Target, a DUF6299 domain-containing protein from Streptomycetaceae: MRNPARLMCTALAGLALATLPVPAGGAEPGDTGRITVDPVGHVTPAGDVRLSGTYRCYGDGSEDPVFVSSTLKQHGANQSVGGTNARCDGRVHRWVNEEHQQWTAFTPGPSRVEAHILRLSERSGLPLPAFLASRERTVVLR

Starting minibinder: MKKKLSKKQKKKYEKLLIKSIKIYRKIKYLIKKNKDDKEIREELEKLLDIYKDIIKYLKKELKNN

All structures and binding effects described here are computed predictions, and none has been measured in an experiment.

K15R/Y57G improves predicted binding and becomes the parent sequence. In the binder's first helix, Lys15 has no steady contact, whereas Arg15 forms a salt bridge with target Glu122. In the second helix, Gly57 gives up the tyrosine's packing on target Phe67 and Asn85 and its hydrogen bond to Asn85. The binder shifts, bringing its Asp53, Ile54 and Leu58 against target Ser69, Leu118 and Phe67, respectively. Removing the ring may let the helix settle closer, though either substitution could account for the gain.

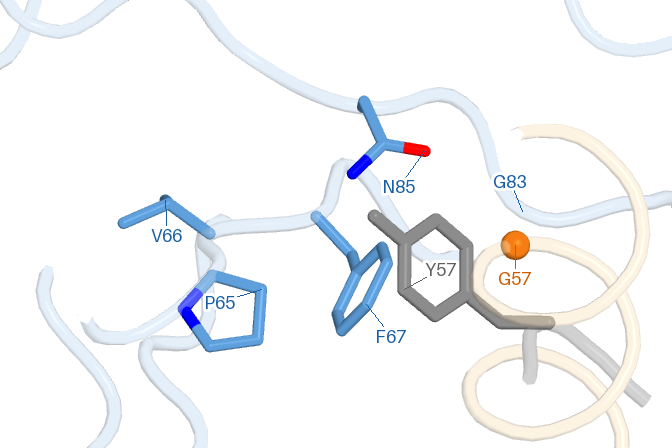
Y57G near target Phe67, Gly83 and Asn85, with the old side chain gray, the new one orange and target residues blue. The close-ups each come from a single predicted structure, whose polar contacts are dashed; a bond that most other predictions lack is treated as absent in the text.

With L44H/K60L, predicted binding is essentially unchanged, so the parent sequence stays. Both sites are in the second helix. His44 only grazes target Ala13, where leucine had no steady contact, and Leu60 brushes target Gly83 as lysine did. A new hydrogen bond from the binder's Gly57 backbone to target Asn85 brings no evident benefit.

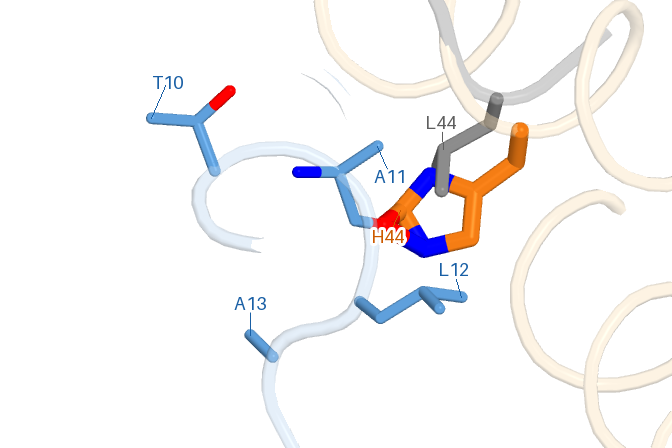
L44H beside target Thr10, Ala11, Leu12 and Ala13.

Q9G/D37G falls far behind in the prediction and is dropped. The model cannot place this mutant reliably. Binder Gln9, in the first helix, only skimmed target Glu63, and Asp37, in the loop between the helices, had no steady contact, so lost contacts explain little. Two glycines might make the binder's fold too flexible.

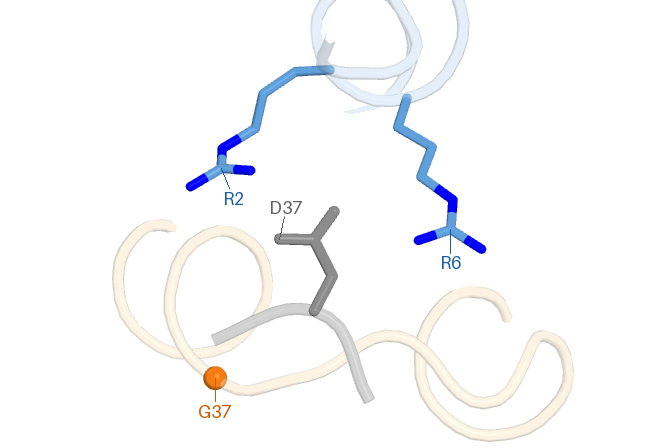
D37G overlaid on the parent's pose, with target Arg2 and Arg6.

Predicted binding is also sharply reduced for D37E/L58D, which is discarded. No dependable bound arrangement emerges. Binder Leu58 packed against target Phe67, and a carboxylate would be costly to bury beside that ring. The loop substitution is chemically mild, but its share cannot be separated here.

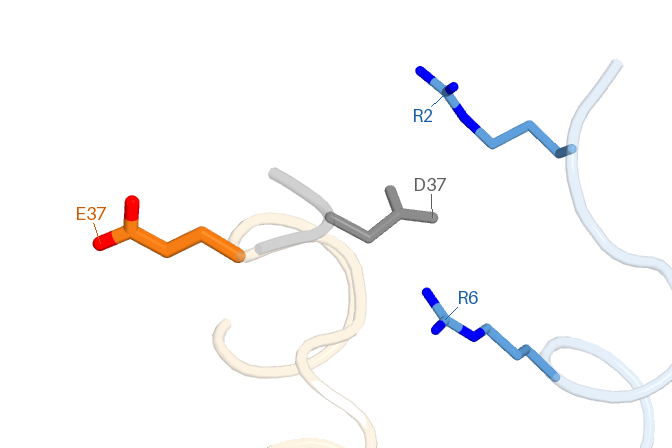
D37E superimposed on the parent's pose, near target Arg2 and Arg6.

K12H/I54T comes out behind the parent sequence in the prediction. His12 hydrogen-bonds to target Asp64 and leans on Glu63, but loses the lysine's salt bridge to Asp64. Binder Ile54 rested on target Phe67, Leu118 and Leu120, while the smaller, more polar threonine reaches only Phe67. Either the lost charge pair or the thinner hydrophobic packing could be responsible, and neither substitution is kept.

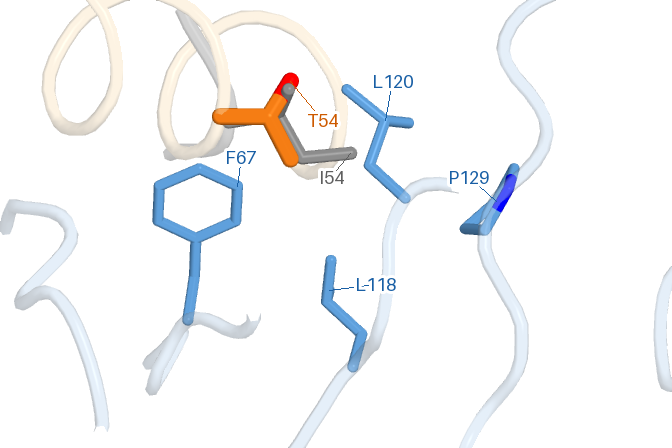
I54T with target Phe67, Leu118, Leu120 and Pro129.

Y51E/D53G reduces predicted binding and is set aside. Binder Tyr51 packed on target Pro129 and hydrogen-bonded to the Pro127 backbone, but glutamate holds no steady contact. Gly53 lacks the aspartate's hydrogen bonds to target Ser69, Ser80 and the Ser70 backbone. Binder Lys19 and Ile50 also lose their hold on target Gly125 and Pro129, respectively, and a new backbone hydrogen bond between binder Asp49 and target Ser80 apparently does not compensate.

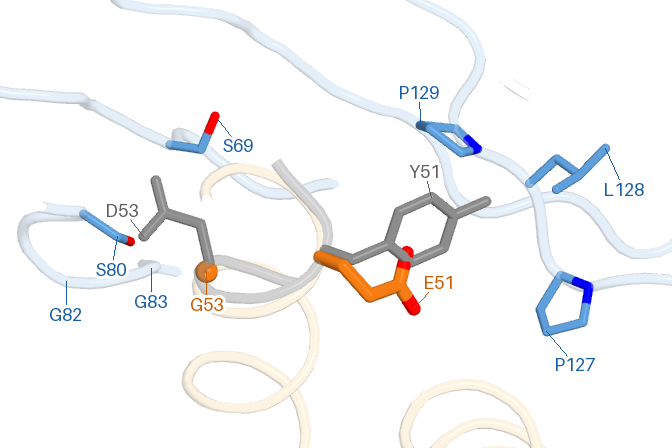
Y51E/D53G with target Ser69, Ser80, Gly82, Pro127 and Pro129.

E39R/L44M leaves predicted binding about where it was and is not adopted. Binder position 39, early in the second helix, makes no steady contact with either charge. Met44 picks up packing on target Ala18, which seems too peripheral to matter.

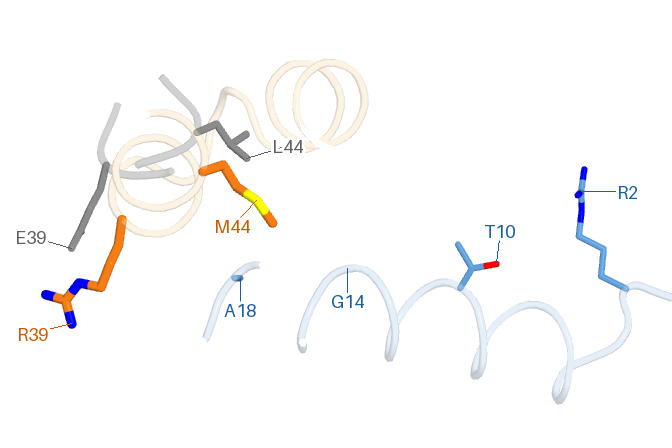
E39R/L44M with target Arg2, Thr10, Gly14 and Ala18.

For D53S, predicted binding is practically unchanged, and the parent keeps Asp53. The binder's serine still packs on target Ser69 and hydrogen-bonds to Ser80, and it bonds to the Gly82 backbone while letting go of Ser70. A short polar side chain appears sufficient here, even without a negative charge.

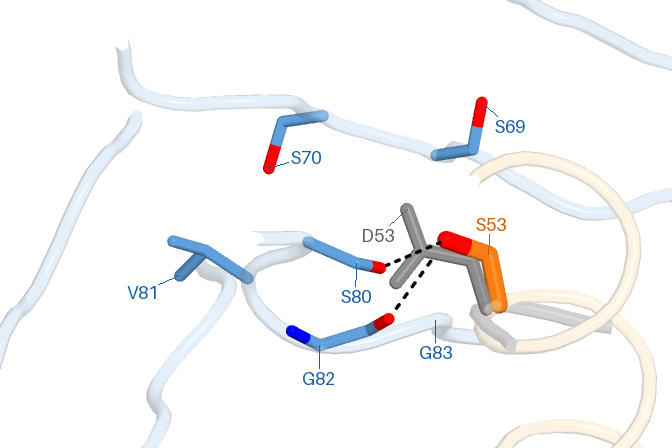
D53S among target Ser69, Ser70, Ser80, Gly82 and Gly83.

L58K greatly reduces predicted binding and is rejected. Where binder Leu58 sat against target Phe67, lysine leaves the model without a trustworthy complex. This single substitution shows how sensitive the position is. Together with the earlier Asp58 mutant, it suggests that the site needs a hydrophobic side chain and accepts charge of either sign poorly.

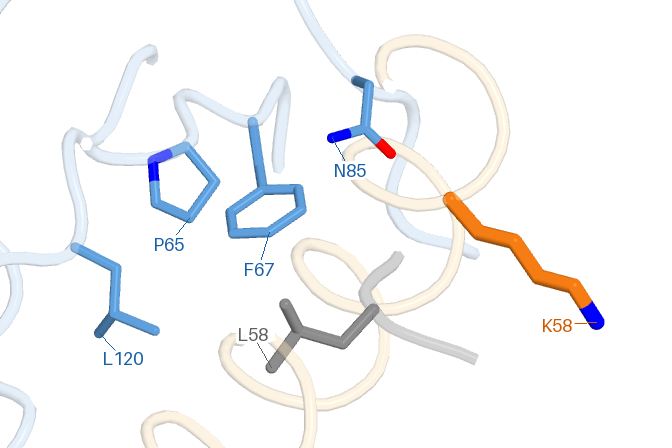
L58K laid onto the parent's pose, with target Pro65, Phe67, Asn85 and Leu120.

L30V is level with the parent sequence in the prediction and is not carried forward. Late in the first helix, the binder trades leucine's packing on target Leu12 for valine's on Ala11. The hydrogen bond from the binder's Gly57 backbone to target Asn85 reappears, again without a clear effect.

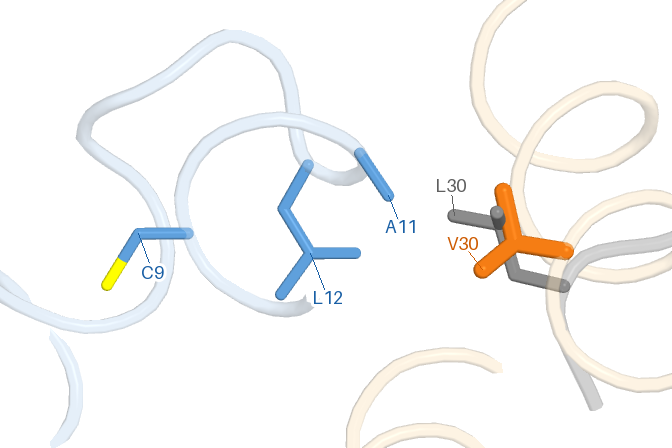
L30V near target Cys9, Ala11 and Leu12.

Predicted binding is reduced by D53H, so aspartate stays. The binder's histidine packs on target Ser69 and Ser80 and bonds to the backbones of Ser70 and Gly82, but the hydrogen bonds to Ser69 and Ser80 are gone. Binder Ile54 slips off target Leu118, while Leu58 gains contact with target Pro65. Since serine is tolerated here, the ring's bulk is a likelier cause than the lost charge.

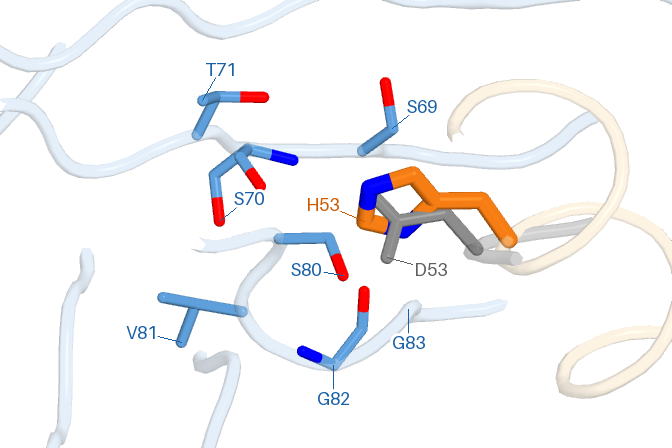
D53H with target Ser69, Ser70, Ser80 and Gly82.

Y13R/E39F makes no appreciable difference to predicted binding, and the parent sequence stands. Binder Arg13 preserves the tyrosine's packing on target Pro65 and adds a hydrogen bond to the Glu63 backbone, so an aromatic ring seems optional there. Phe39, like the glutamate it replaces, stays out of steady contact.

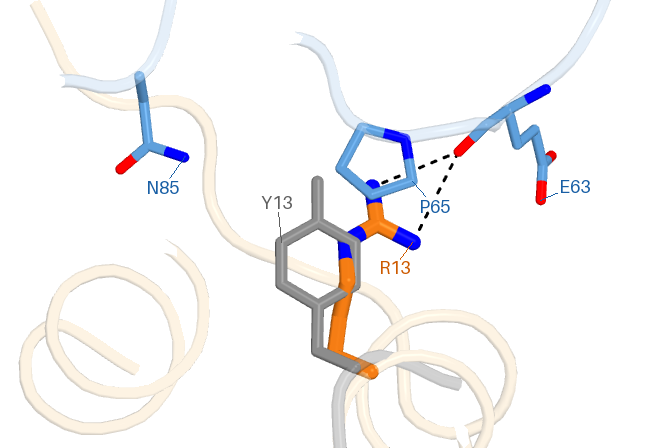
Y13R beside target Glu63, Pro65 and Asn85.

D49N comes out ahead in the prediction and joins the parent sequence. In the second helix, Asn49 retains the aspartate's packing on target Ser80 and adds a hydrogen bond to Asn78. The amide is nearly the same size as the carboxylate but is neutral and can donate hydrogen bonds, which probably suits this uncharged polar strand better.

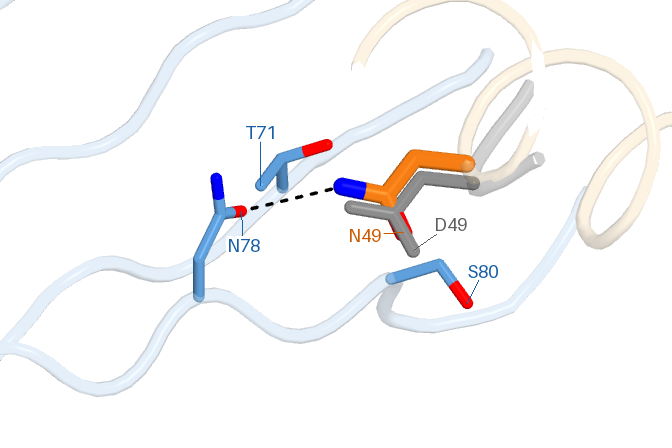
D49N with target Thr71, Asn78 and Ser80.

With L16Y/E61N, predicted binding is improved, and this mutant becomes the parent sequence. Binder Tyr16 keeps the leucine's packing on target Pro65, Leu120 and Glu122, extends it to Ser121 and Pro127, and hydrogen-bonds to Asp64 and the Glu122 backbone. Asn61 keeps the glutamate's hydrogen bond to target Asn85 but not its packing. Elsewhere, binder Ile23 gains target Leu126 and binder Ile50 gains target His116, while binder Ile54 leaves target Phe67. Tyrosine's broad ring and polar tip offer a plausible explanation, but neither substitution is tested alone.

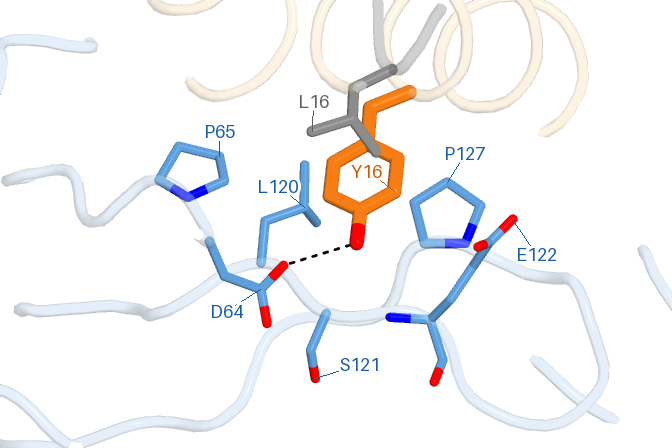
L16Y among target Asp64, Pro65, Leu120, Ser121, Glu122 and Pro127.

L44V lands far behind in the prediction and is discarded. The model finds no convincing placement, although binder Leu44 had no steady target contact, so the contacts do not explain the result. Histidine and methionine were tolerated in double mutants of an earlier parent. Valine, unlike them, branches next to the backbone and may disturb the second helix.

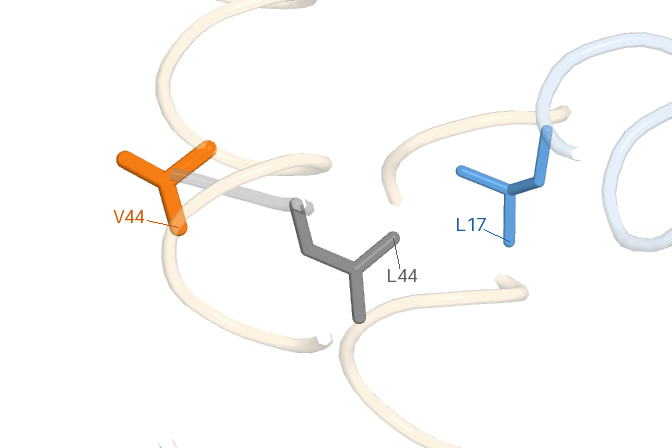
L44V overlaid on the parent's pose, near target Leu17.

Predicted binding is about unchanged with K3M, which is not retained. In the binder's N-terminal loop, methionine packs on target Asn85, which lysine only grazed. Such a contact from a probably flexible end seems to add little.

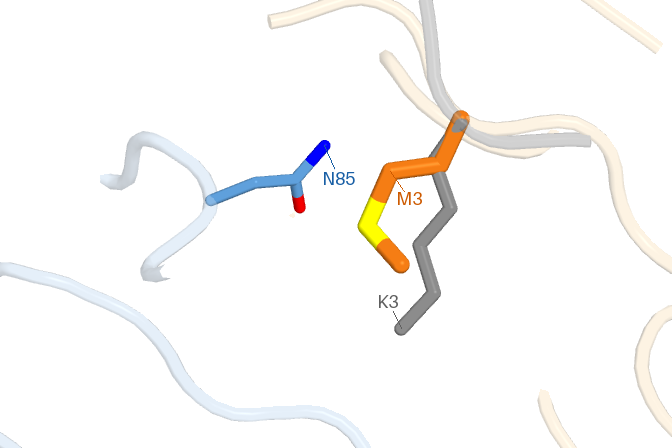
K3M next to target Asn85.

The best design overall carries K15R/L16Y/D49N/Y57G/E61N. It comes out far ahead of the starting minibinder in the prediction, with a confidently modelled interface.

Final sequence: MKKKLSKKQKKKYERYLIKSIKIYRKIKYLIKKNKDDKEIREELEKLLNIYKDIIKGLKKNLKNN

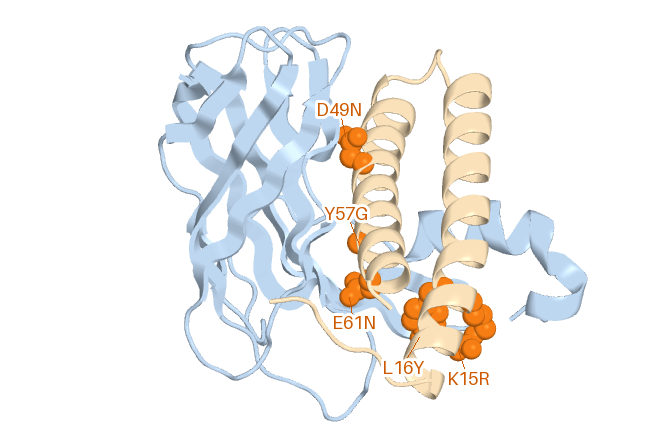
The whole final complex, with the target pale blue, the binder pale orange and side chains that differ from the start as orange spheres.

The predictions favor a hydrophobic center in the binder's second helix, with Ile54 and Leu58 covering target Phe67, Leu118 and Leu120, and Ile50 and Tyr51 resting on target Pro129. Beside it, they favor compact polar side chains: binder Asn49 against target Asn78 and Ser80, and aspartate or serine at 53 against target Ser69. The best design also has glycine at 57 and asparagine at 61, both introduced in double mutants. In the first helix, the favored pattern is Tyr16 spanning target Pro65, Leu120 and Pro127, flanked by positive side chains: binder Lys12 for target Asp64, and binder Arg15 and Lys19 for target Glu122.

Binder positions 3, 13, 30, 39 and 60 accept the substitutions tried with little predicted effect. The predictions argue against charge at 58, a bulky ring at 53 and valine at 44. Paired substitutions further caution against stripping the contacts at 12 and 54 or at 51 and 53, and against glycines at 9 and 37.